Researcher: The target is a PemK/MazF family toxin from a type II toxin-antitoxin system of Ignavibacteriota: MSRIDPVPPKYGEVWLVESREEESASDLWPAVVISSDAMEQMPLRLVAKIKNFQKGSGLWCVEVPQEKSSGLDQPAVVDAMQICSIETGRCRKRLGRLPADCMVEVAAAVAILVEHE

The starting design is a minibinder of 94 residues: SDGGDGNGTPEEVRKALKLLDKARKVIIELIIKAGEDPDLDLKAVDRRLKRLYAKALEFFRDIIPRKEWERTKKRDNKMIDEAIAEMDRRYGPN

Co-folded model of the target and the binder:
């Protein structure tokens, strides 16, 4: 059953993603889309989790500027170590979009971590 | 750390230096791409990528011997600064 025609999640957008926990009502958690828009037709996106700034002081946590364009109302970080594949249907609400310079830093962190050479 | 001279095994030091070398190369590649993109603010990218490198460097401070850590920091920061300067020269205002 289709509930809503979803807007396709795009690179750099911040979305609330639905948890698949079975013991509780669905929880939503913020994430940023890091996969290429060239793959927009695919039913999956790669995302990096967004955490509160205080909880995300780790090495590869990228600070998100407090701008209304991101849609985040608290200091936050993108955790480049917490990447997962998400079905597009689990992207429930678009909060905003991260600045391009922030996304360059996220891409750098991921590239360094995945040993792409 | 009060020791000032990293406590890593030789293998841990080698892996740390390899990762820092990779970080510098990735950062320089992305600086070049940012400099070629008129929609990106190269100064903002510079600030963010230098911060990322500094965090990676600091993570290994307790592993890499201090003299080698300082040499790596100086060399890599110089190379990153040179990349920024080159992109400003090629694609800066005017």
């Amino acid at each position: 059953m289709s509930r809503i025609d979803p807007v396709p999640p795009k690179y750099g957008e911040v979305w609330l993603v639905e948890s698949r926990e079975e013991e509780s009502a669905s929880d939503l958690w913020p994430a940023v889309v890091i996969s290429s828009d060239a793959m927009e037709q695919m039913p999956l996106r790669l995302v990096a989790k967004i955490k509160n700034f205080q909880k995300g002081s780790g090495l590869w946590c990228v600070e998100v500027p407090q701008e209304k364009s991101s849609g985040l109302d608290q200091p936050a970080v993108v955790d480049a170590m917490q990447i997962c594949s998400i079905e597009t249907g689990r992207c429930r609400k678009r909060l905003g979009r991260l600045p391009a310079d922030c996304m360059v830093e996220v891409a750098a962190a991921v590239a360094i971590l995945v040993e792409h050479e | 750390s009060d020791g000032g001279d990293g406590n890593g095994t030789p293998e841990e030091v080698r892996k740390a230096l390899k990762l820092l070398d990779k970080a510098r190369k990735v950062i320089i590649e992305l600086i070049i791409k940012a400099g070629e993109d008129p929609d990106l603010d190269l100064k903002a990218v510079d600030r963010r990528l230098k911060r990322l490198y500094a965090k990676a460097l600091e993570f290994f401070r307790d592993i890499i011997p201090r003299k080698e850590w300082e040499r790596t920091k100086k060399r890599d920061n110089k190379m990153i600064d040179e990349a920024i300067a080159e992109m400003d020269r090629r694609y800066g205002p005017n």

Where do they meet?

Modeller: The binder's first two helices cover a nonpolar patch formed by the target's Trp60, Val104, Ala108, Ala111 and Ile112. Beside it, binder Arg48 meets the target's acidic Asp101 and Glu105, while binder Lys55 and Phe59 reach target Cys61 and Leu59. These structures and all effects on binding are computed, so they are plausible estimates rather than measurements.

Researcher: Call the best design so far the parent. What is the binding outcome of changing the binder's Lys22 to Arg and Phe60 to Tyr?

Modeller: A predicted improvement, and this mutant becomes the parent. In helix 1, Lys22 hydrogen-bonds to target His116 and the backbone of Ala111 and Ile112. Arginine trades those bonds for salt bridges with target Glu115 and Glu117, and binder Glu29 gains a hydrogen bond to target His116. Binder position 60 makes no steady contact either way, but the two mutations' effects cannot be separated.

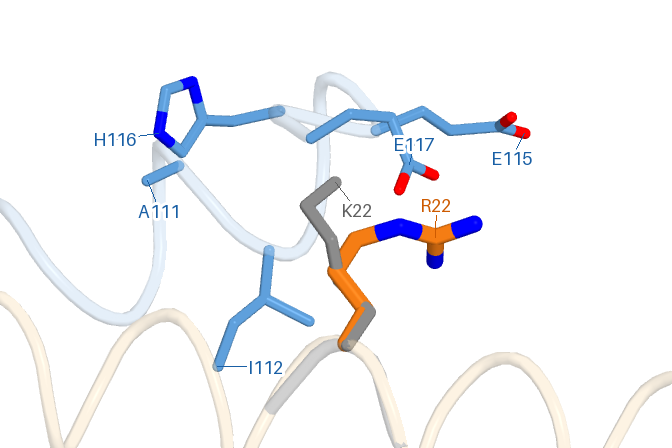
Lys22 to Arg, with the old side chain gray, the new one orange, and target residues including Glu115, His116 and Glu117 blue. Dashes in these pictures mark polar contacts in a single prediction; some don't hold up in repeat predictions, and the text doesn't count them.

Researcher: Does Phe59 to Glu make the binder stickier?

Modeller: No, it is predicted to be less sticky. Both side chains lie against target Leu59 from helix 2, but a charged carboxylate is probably a poorer partner for leucine than an aromatic ring.

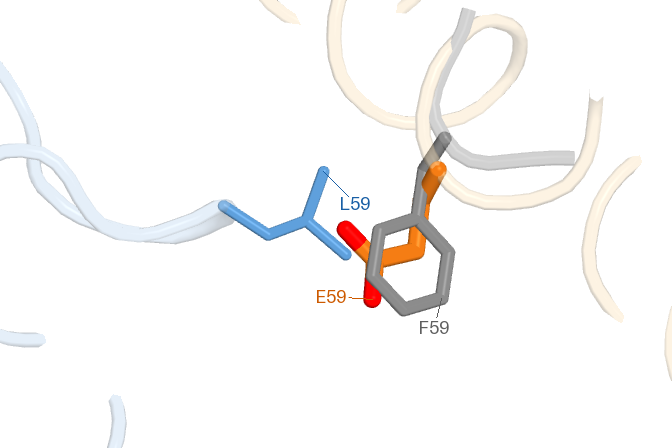
Phe59 to Glu beside target Leu59.

Researcher: Would Val26 to Ile with Ala44 to Asn bind any differently from the parent?

Modeller: Yes, more weakly, as modelled. In helix 1, residue 26 exchanges target Ala108 for His116, while residue 44 in helix 2 stays against target Asp101. Binder Arg22 loses target Ile112, binder Val45 loses target Val104, and the Glu29 hydrogen bond disappears.

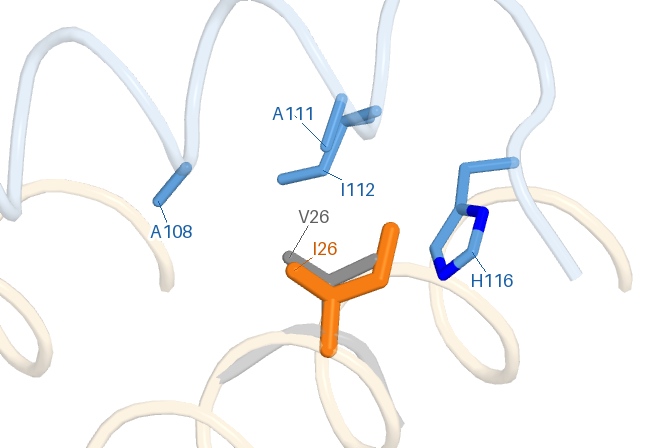
Val26 to Ile among target Ala108, Ala111, Ile112 and His116.

Researcher: Determine whether binding rises after Ala44 to Thr and Arg48 to Phe.

Modeller: No, predicted binding falls sharply. From helix 2, the parent's Arg48 forms salt bridges with target Asp101 and Glu105 and a hydrogen bond to the backbone of Glu63. Phenylalanine can do neither, a likely cause, though Thr44 may contribute. The mutant cannot be placed reliably, so its contacts are unknown.

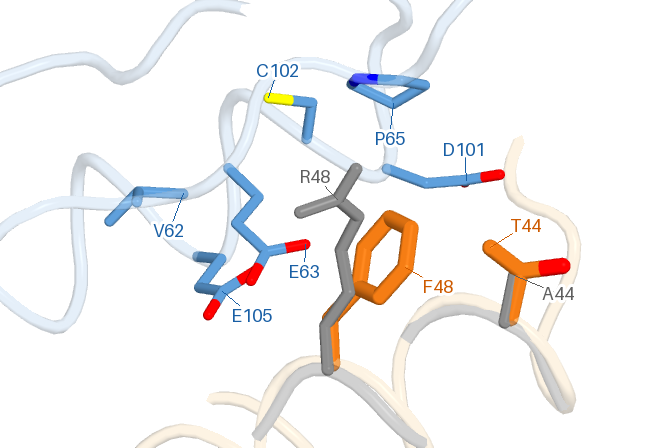
Arg48 to Phe and Ala44 to Thr, with target Glu63, Asp101 and Glu105.

Researcher: Leu40 to Trp with Lys55 to Trp would impair recognition of the target. True?

Modeller: True, predicted recognition is severely impaired. In the parent, loop residue Leu40 touches target Ala100 and Val104, and Lys55 in helix 2 hydrogen-bonds to the backbone of target Cys61. Either bulky ring might fit badly, but there is no trustworthy bound structure to tell us.

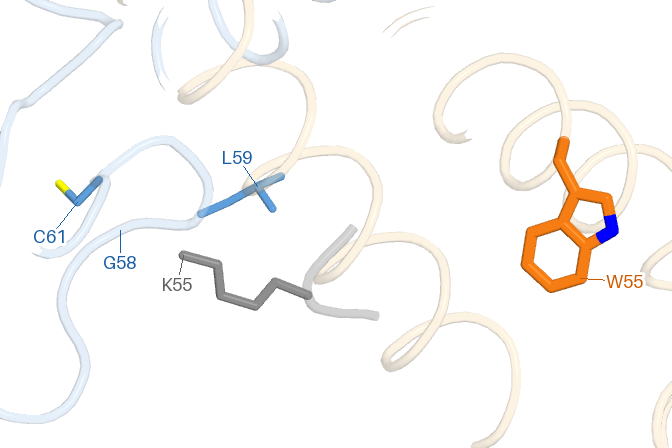
Lys55 to Trp, laid onto the parent's pose, near target Gly58, Leu59 and Cys61.

Researcher: What comes of Val26 to Ile alone?

Modeller: A reduction in predicted binding. Residue 26 again leaves target Ala108 for His116, binder Arg22 loses target Ile112, and binder Glu29 loses its hydrogen bond. Those shifts therefore do not require Asn44.

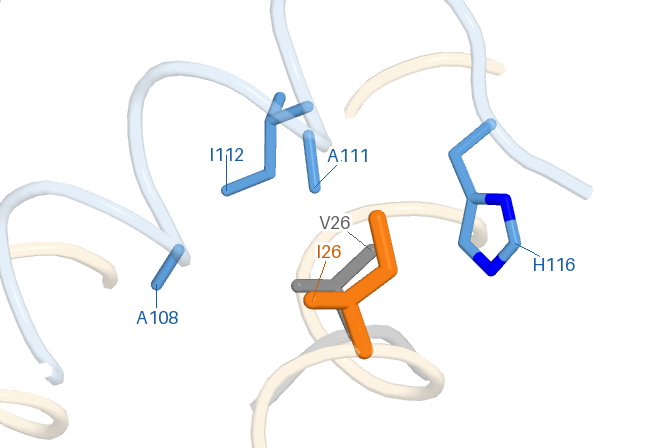
Val26 to Ile, with target Ala108, Ala111, Ile112 and His116.

Researcher: Does pairing Arg24 to Ala with Val26 to Ile make the binder stickier?

Modeller: Yes, stickier in the prediction, and both mutations join the parent. Ile26 touches target Ala111, Ile112 and His116, just as it does alone. The comparison points to Ala24 as the difference, at least alongside Ile26. Yet this helix 1 position has no steady target contact before or after, so the contacts do not explain the gain.

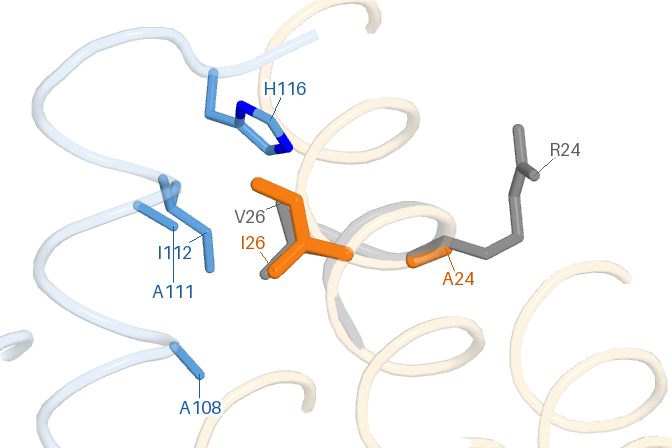
Val26 to Ile and Arg24 to Ala, with target Ala108, Ala111, Ile112 and His116.

Researcher: Would Arg22 to Lys with Leu30 to His change how strongly it binds?

Modeller: No, essentially no change is predicted, and the parent stays. Lys22 forms a salt bridge with target Glu115, whereas this parent's arginine bonds to the backbone of target Ile112. In helix 1, His30 keeps leucine's contacts with target Val104 and Ala108 and adds Ala107. Gains and losses may cancel.

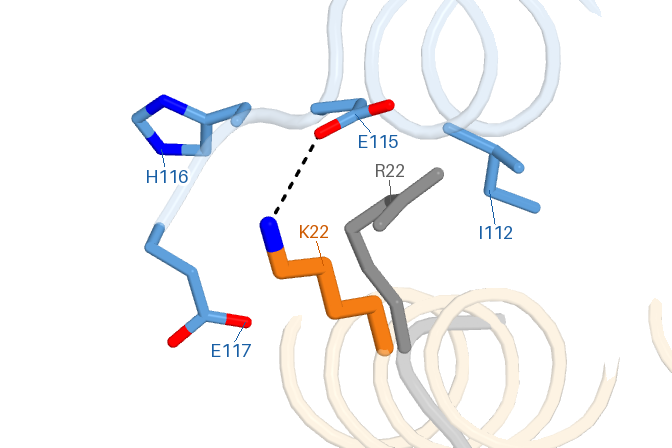
Arg22 to Lys near target Ile112, Glu115, His116 and Glu117.

Researcher: Does binding rise after Ala23 to Leu and Arg48 to Val?

Modeller: No, computed binding falls steeply. Residue 23 in helix 1 still rests on target Ile112. Val48 touches target Asp101 and Glu105 but loses the salt bridges and the backbone hydrogen bond, suggesting that contact alone is insufficient there. Leu23 may share the blame.

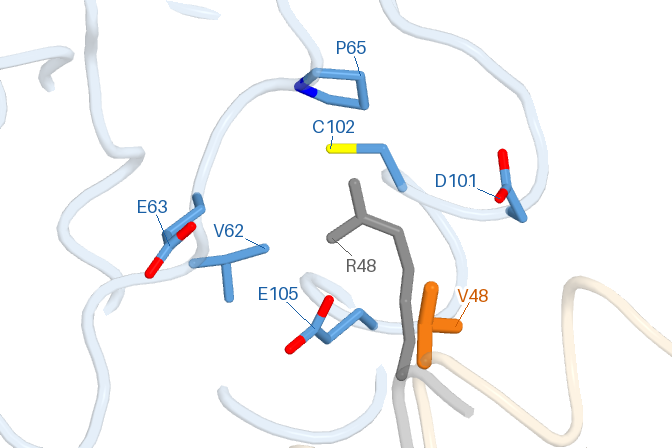
Arg48 to Val facing target Glu63, Asp101 and Glu105.

Researcher: Met87 to Arg would impair recognition. True?

Modeller: Not true; recognition is expected to improve, and Arg87 is carried forward. Neither side chain makes steady target contact from helix 3, and binder Leu40 loses target Val104, so the contacts offer no explanation. Longer-range attraction to the acidic site is one possibility.

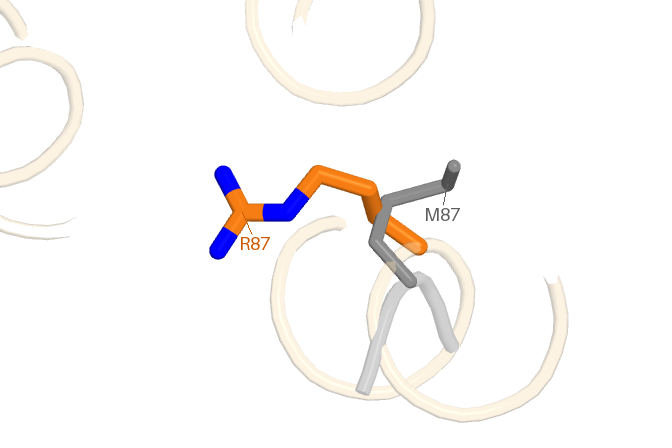
Met87 to Arg, with no target residue close enough to draw.

Researcher: What is the outcome of Arg51 to Gln?

Modeller: A predicted reduction in binding. Arg51 in helix 2 only grazes target Glu63 and Glu105, and glutamine grazes just Glu63. A positive charge near those acids may help even without a steady salt bridge.

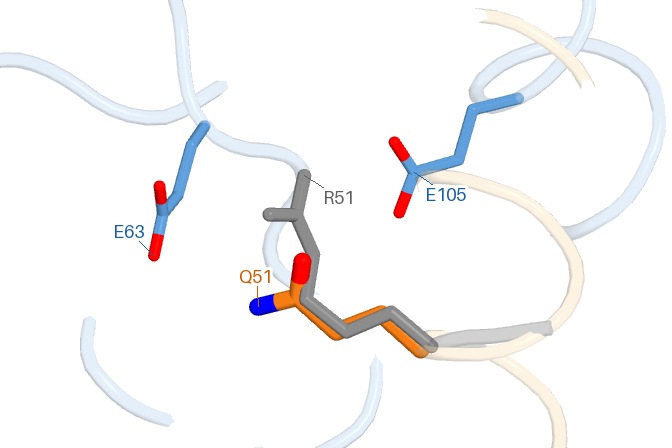
Arg51 to Gln near target Glu63 and Glu105.

Researcher: Is the binder stickier with Glu29 to Arg and Leu40 to Glu?

Modeller: No, less sticky, as modelled. Arg29 in helix 1 turns a marginal contact with target His116 into a hydrogen bond, but Glu40 largely loses leucine's packing against target Ala100 and Asp101. Repulsion from that aspartate could outweigh the new bond, though neither mutation is isolated.

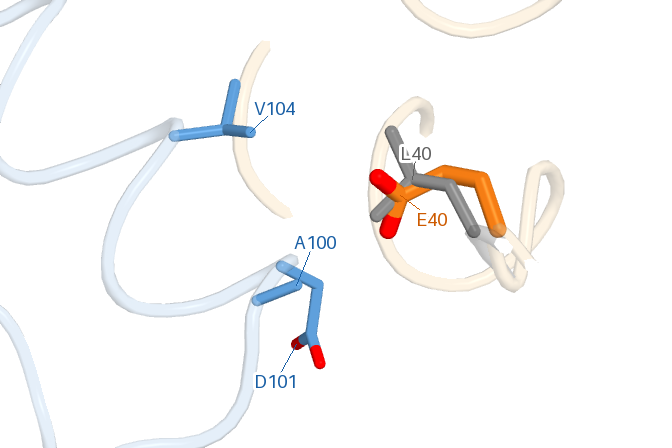
Leu40 to Glu beside target Ala100, Asp101 and Val104.

Researcher: Would Leu30 to Ala with Asp41 to Arg bind differently from the parent?

Modeller: No, predicted binding is about the same, so neither is kept. Ala30 gives up most of leucine's contact with target Val104 and Ala108, and loop residue 41 loses a faint contact with target Asp101. Binder Leu52 gains target Glu105, Ala109 and Ile112, perhaps compensating.

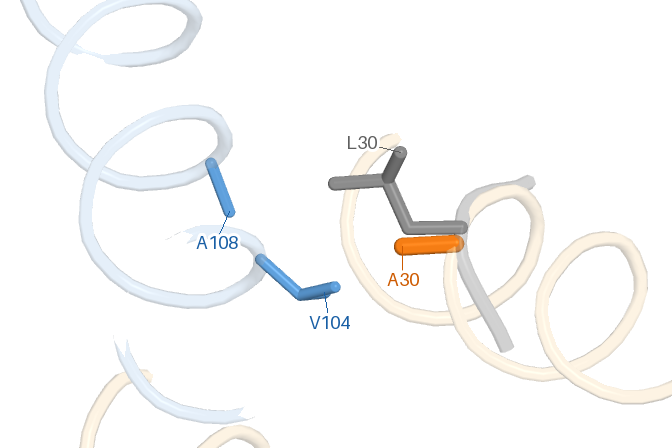
Leu30 to Ala opposite target Val104 and Ala108.

Researcher: Determine whether binding rises with Arg48 to Lys and Phe59 to Leu.

Modeller: No, it is predicted to fall a long way. Lys48 keeps the salt bridge to target Asp101 but loses the one to Glu105 and the bond to Glu63's backbone. A single amine probably cannot span the partners that arginine's broad guanidinium group reaches. The binder's new leucine still touches target Leu59, though losing the ring may also cost something.

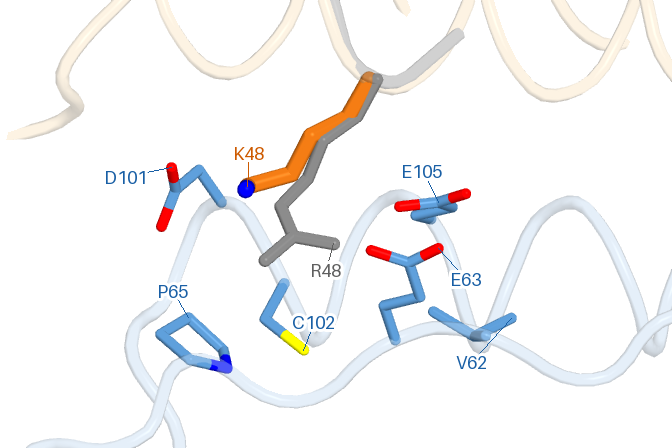
Arg48 to Lys, with target Glu63, Asp101 and Glu105.

Researcher: Arg48 to Met alone would impair recognition. True?

Modeller: True, and the predicted loss is large. Methionine is long and flexible but lacks arginine's charge and hydrogen-bond donors, and no dependable bound arrangement emerges. This single mutation shows that Arg48 matters in its own right.

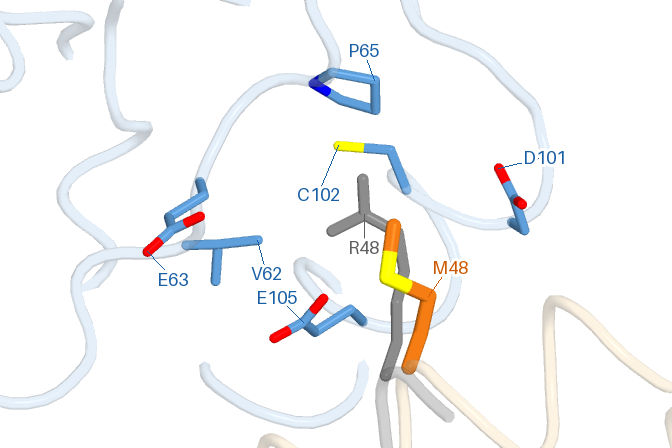
Arg48 to Met near target Glu63, Asp101 and Glu105.

Researcher: What happens to binding with Leu19 to Gln and Leu52 to Arg?

Modeller: A computed reduction. Gln19 in helix 1 loosens the contact with target Ile112. In helix 2, Arg52 gives up leucine's packing against target Trp60 and Ala108, while gaining a salt bridge to target Glu105 and hydrogen bonds to the backbone of Leu59 and Cys61. New polar bonds may not repay the loss of leucines from a nonpolar patch.

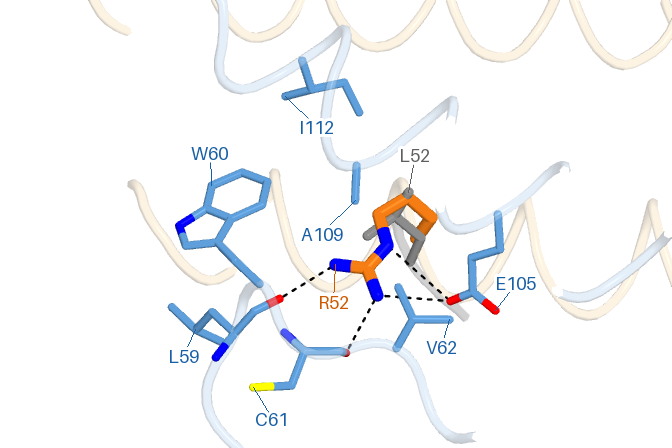
Leu52 to Arg among target Leu59, Trp60, Cys61 and Glu105.

Researcher: Do Arg22 to Lys and Glu29 to Lys make it stickier?

Modeller: No, it is expected to be less sticky. Residue 22 swaps packing against target Glu115 and His116 for a salt bridge with Glu117, and residue 29 loses its slight contact with that histidine. Poorer coverage of this target loop may be responsible.

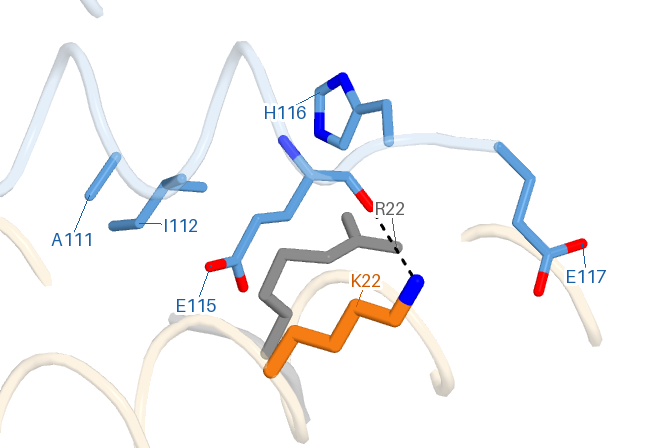
Arg22 to Lys beside target Glu115, His116 and Glu117.

Researcher: Would Lys55 to Met bind any differently?

Modeller: Yes, far more weakly in the prediction. Methionine preserves the packing against target Leu59 but cannot donate lysine's hydrogen bond to the backbone of target Cys61. Binder Leu30 also loses target Val104. The charged amine appears to be the important part of Lys55.

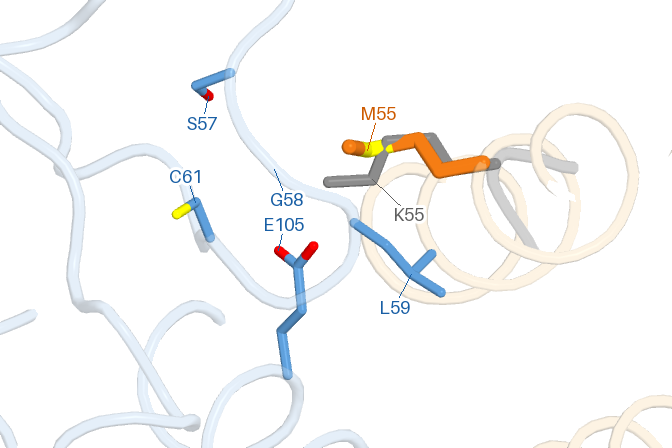
Lys55 to Met near target Leu59, Cys61 and Glu105.

Researcher: Does binding rise after Arg51 to Glu?

Modeller: No, modelled binding falls. The light contacts with target Glu63 and Glu105 disappear. As with glutamine, removing a positive charge near these acids is a plausible cause.

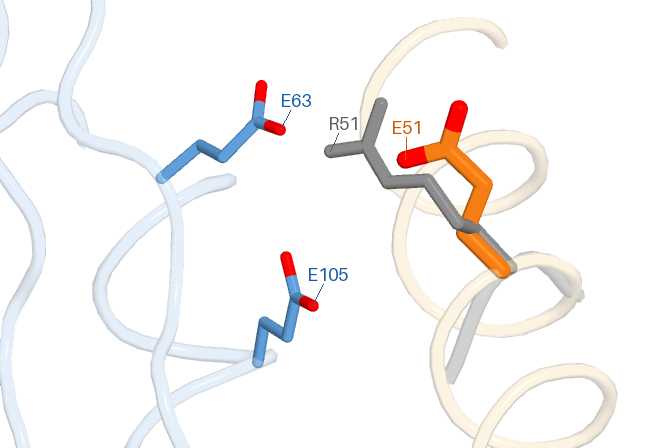
Arg51 to Glu, with target Glu63 and Glu105.

Researcher: Which design is best overall?

Modeller: The one carrying Lys22 to Arg, Arg24 to Ala, Val26 to Ile, Phe60 to Tyr and Met87 to Arg. It is predicted to bind far better than the start, with a confidently modelled interface: SDGGDGNGTPEEVRKALKLLDRAAKIIIELIIKAGEDPDLDLKAVDRRLKRLYAKALEFYRDIIPRKEWERTKKRDNKMIDEAIAERDRRYGPN

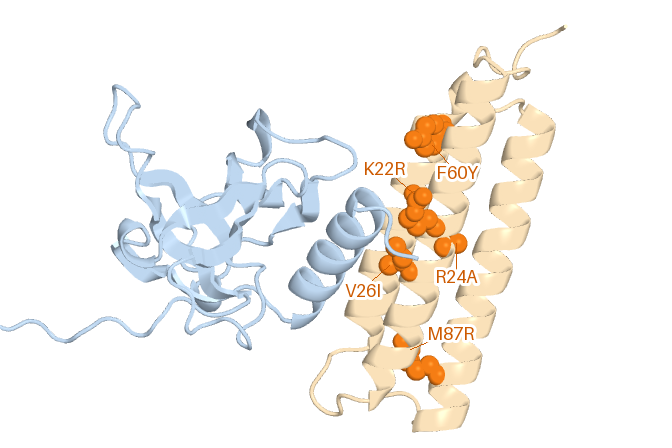
The final complex, with the target pale blue, the binder pale orange, and side chains that differ from the start as orange spheres.

Researcher: What does this target want from a binder?

Modeller: The predictions most strongly favor arginine at binder position 48, joining target Asp101, Glu105 and the Glu63 backbone, and lysine at 55, bonding to the backbone of target Cys61. They also favor arginine at 51 near the acids, and phenylalanine over glutamate at 59.

Nonpolar binder residues at 19, 23, 26, 45, 49 and 52 cover the hydrophobic patch, with Leu40 and Arg22 at its ends, while position 30 appears more tolerant. Binder Ala24 and Arg87 are favored without steady target contact, and Ile26 succeeds only alongside Ala24.

The predictions argue against replacing Arg48 or Lys55, against acids at 51 or 59, and, less certainly because the mutations come in pairs, against an acid at 40 or polar side chains at 19 and 52.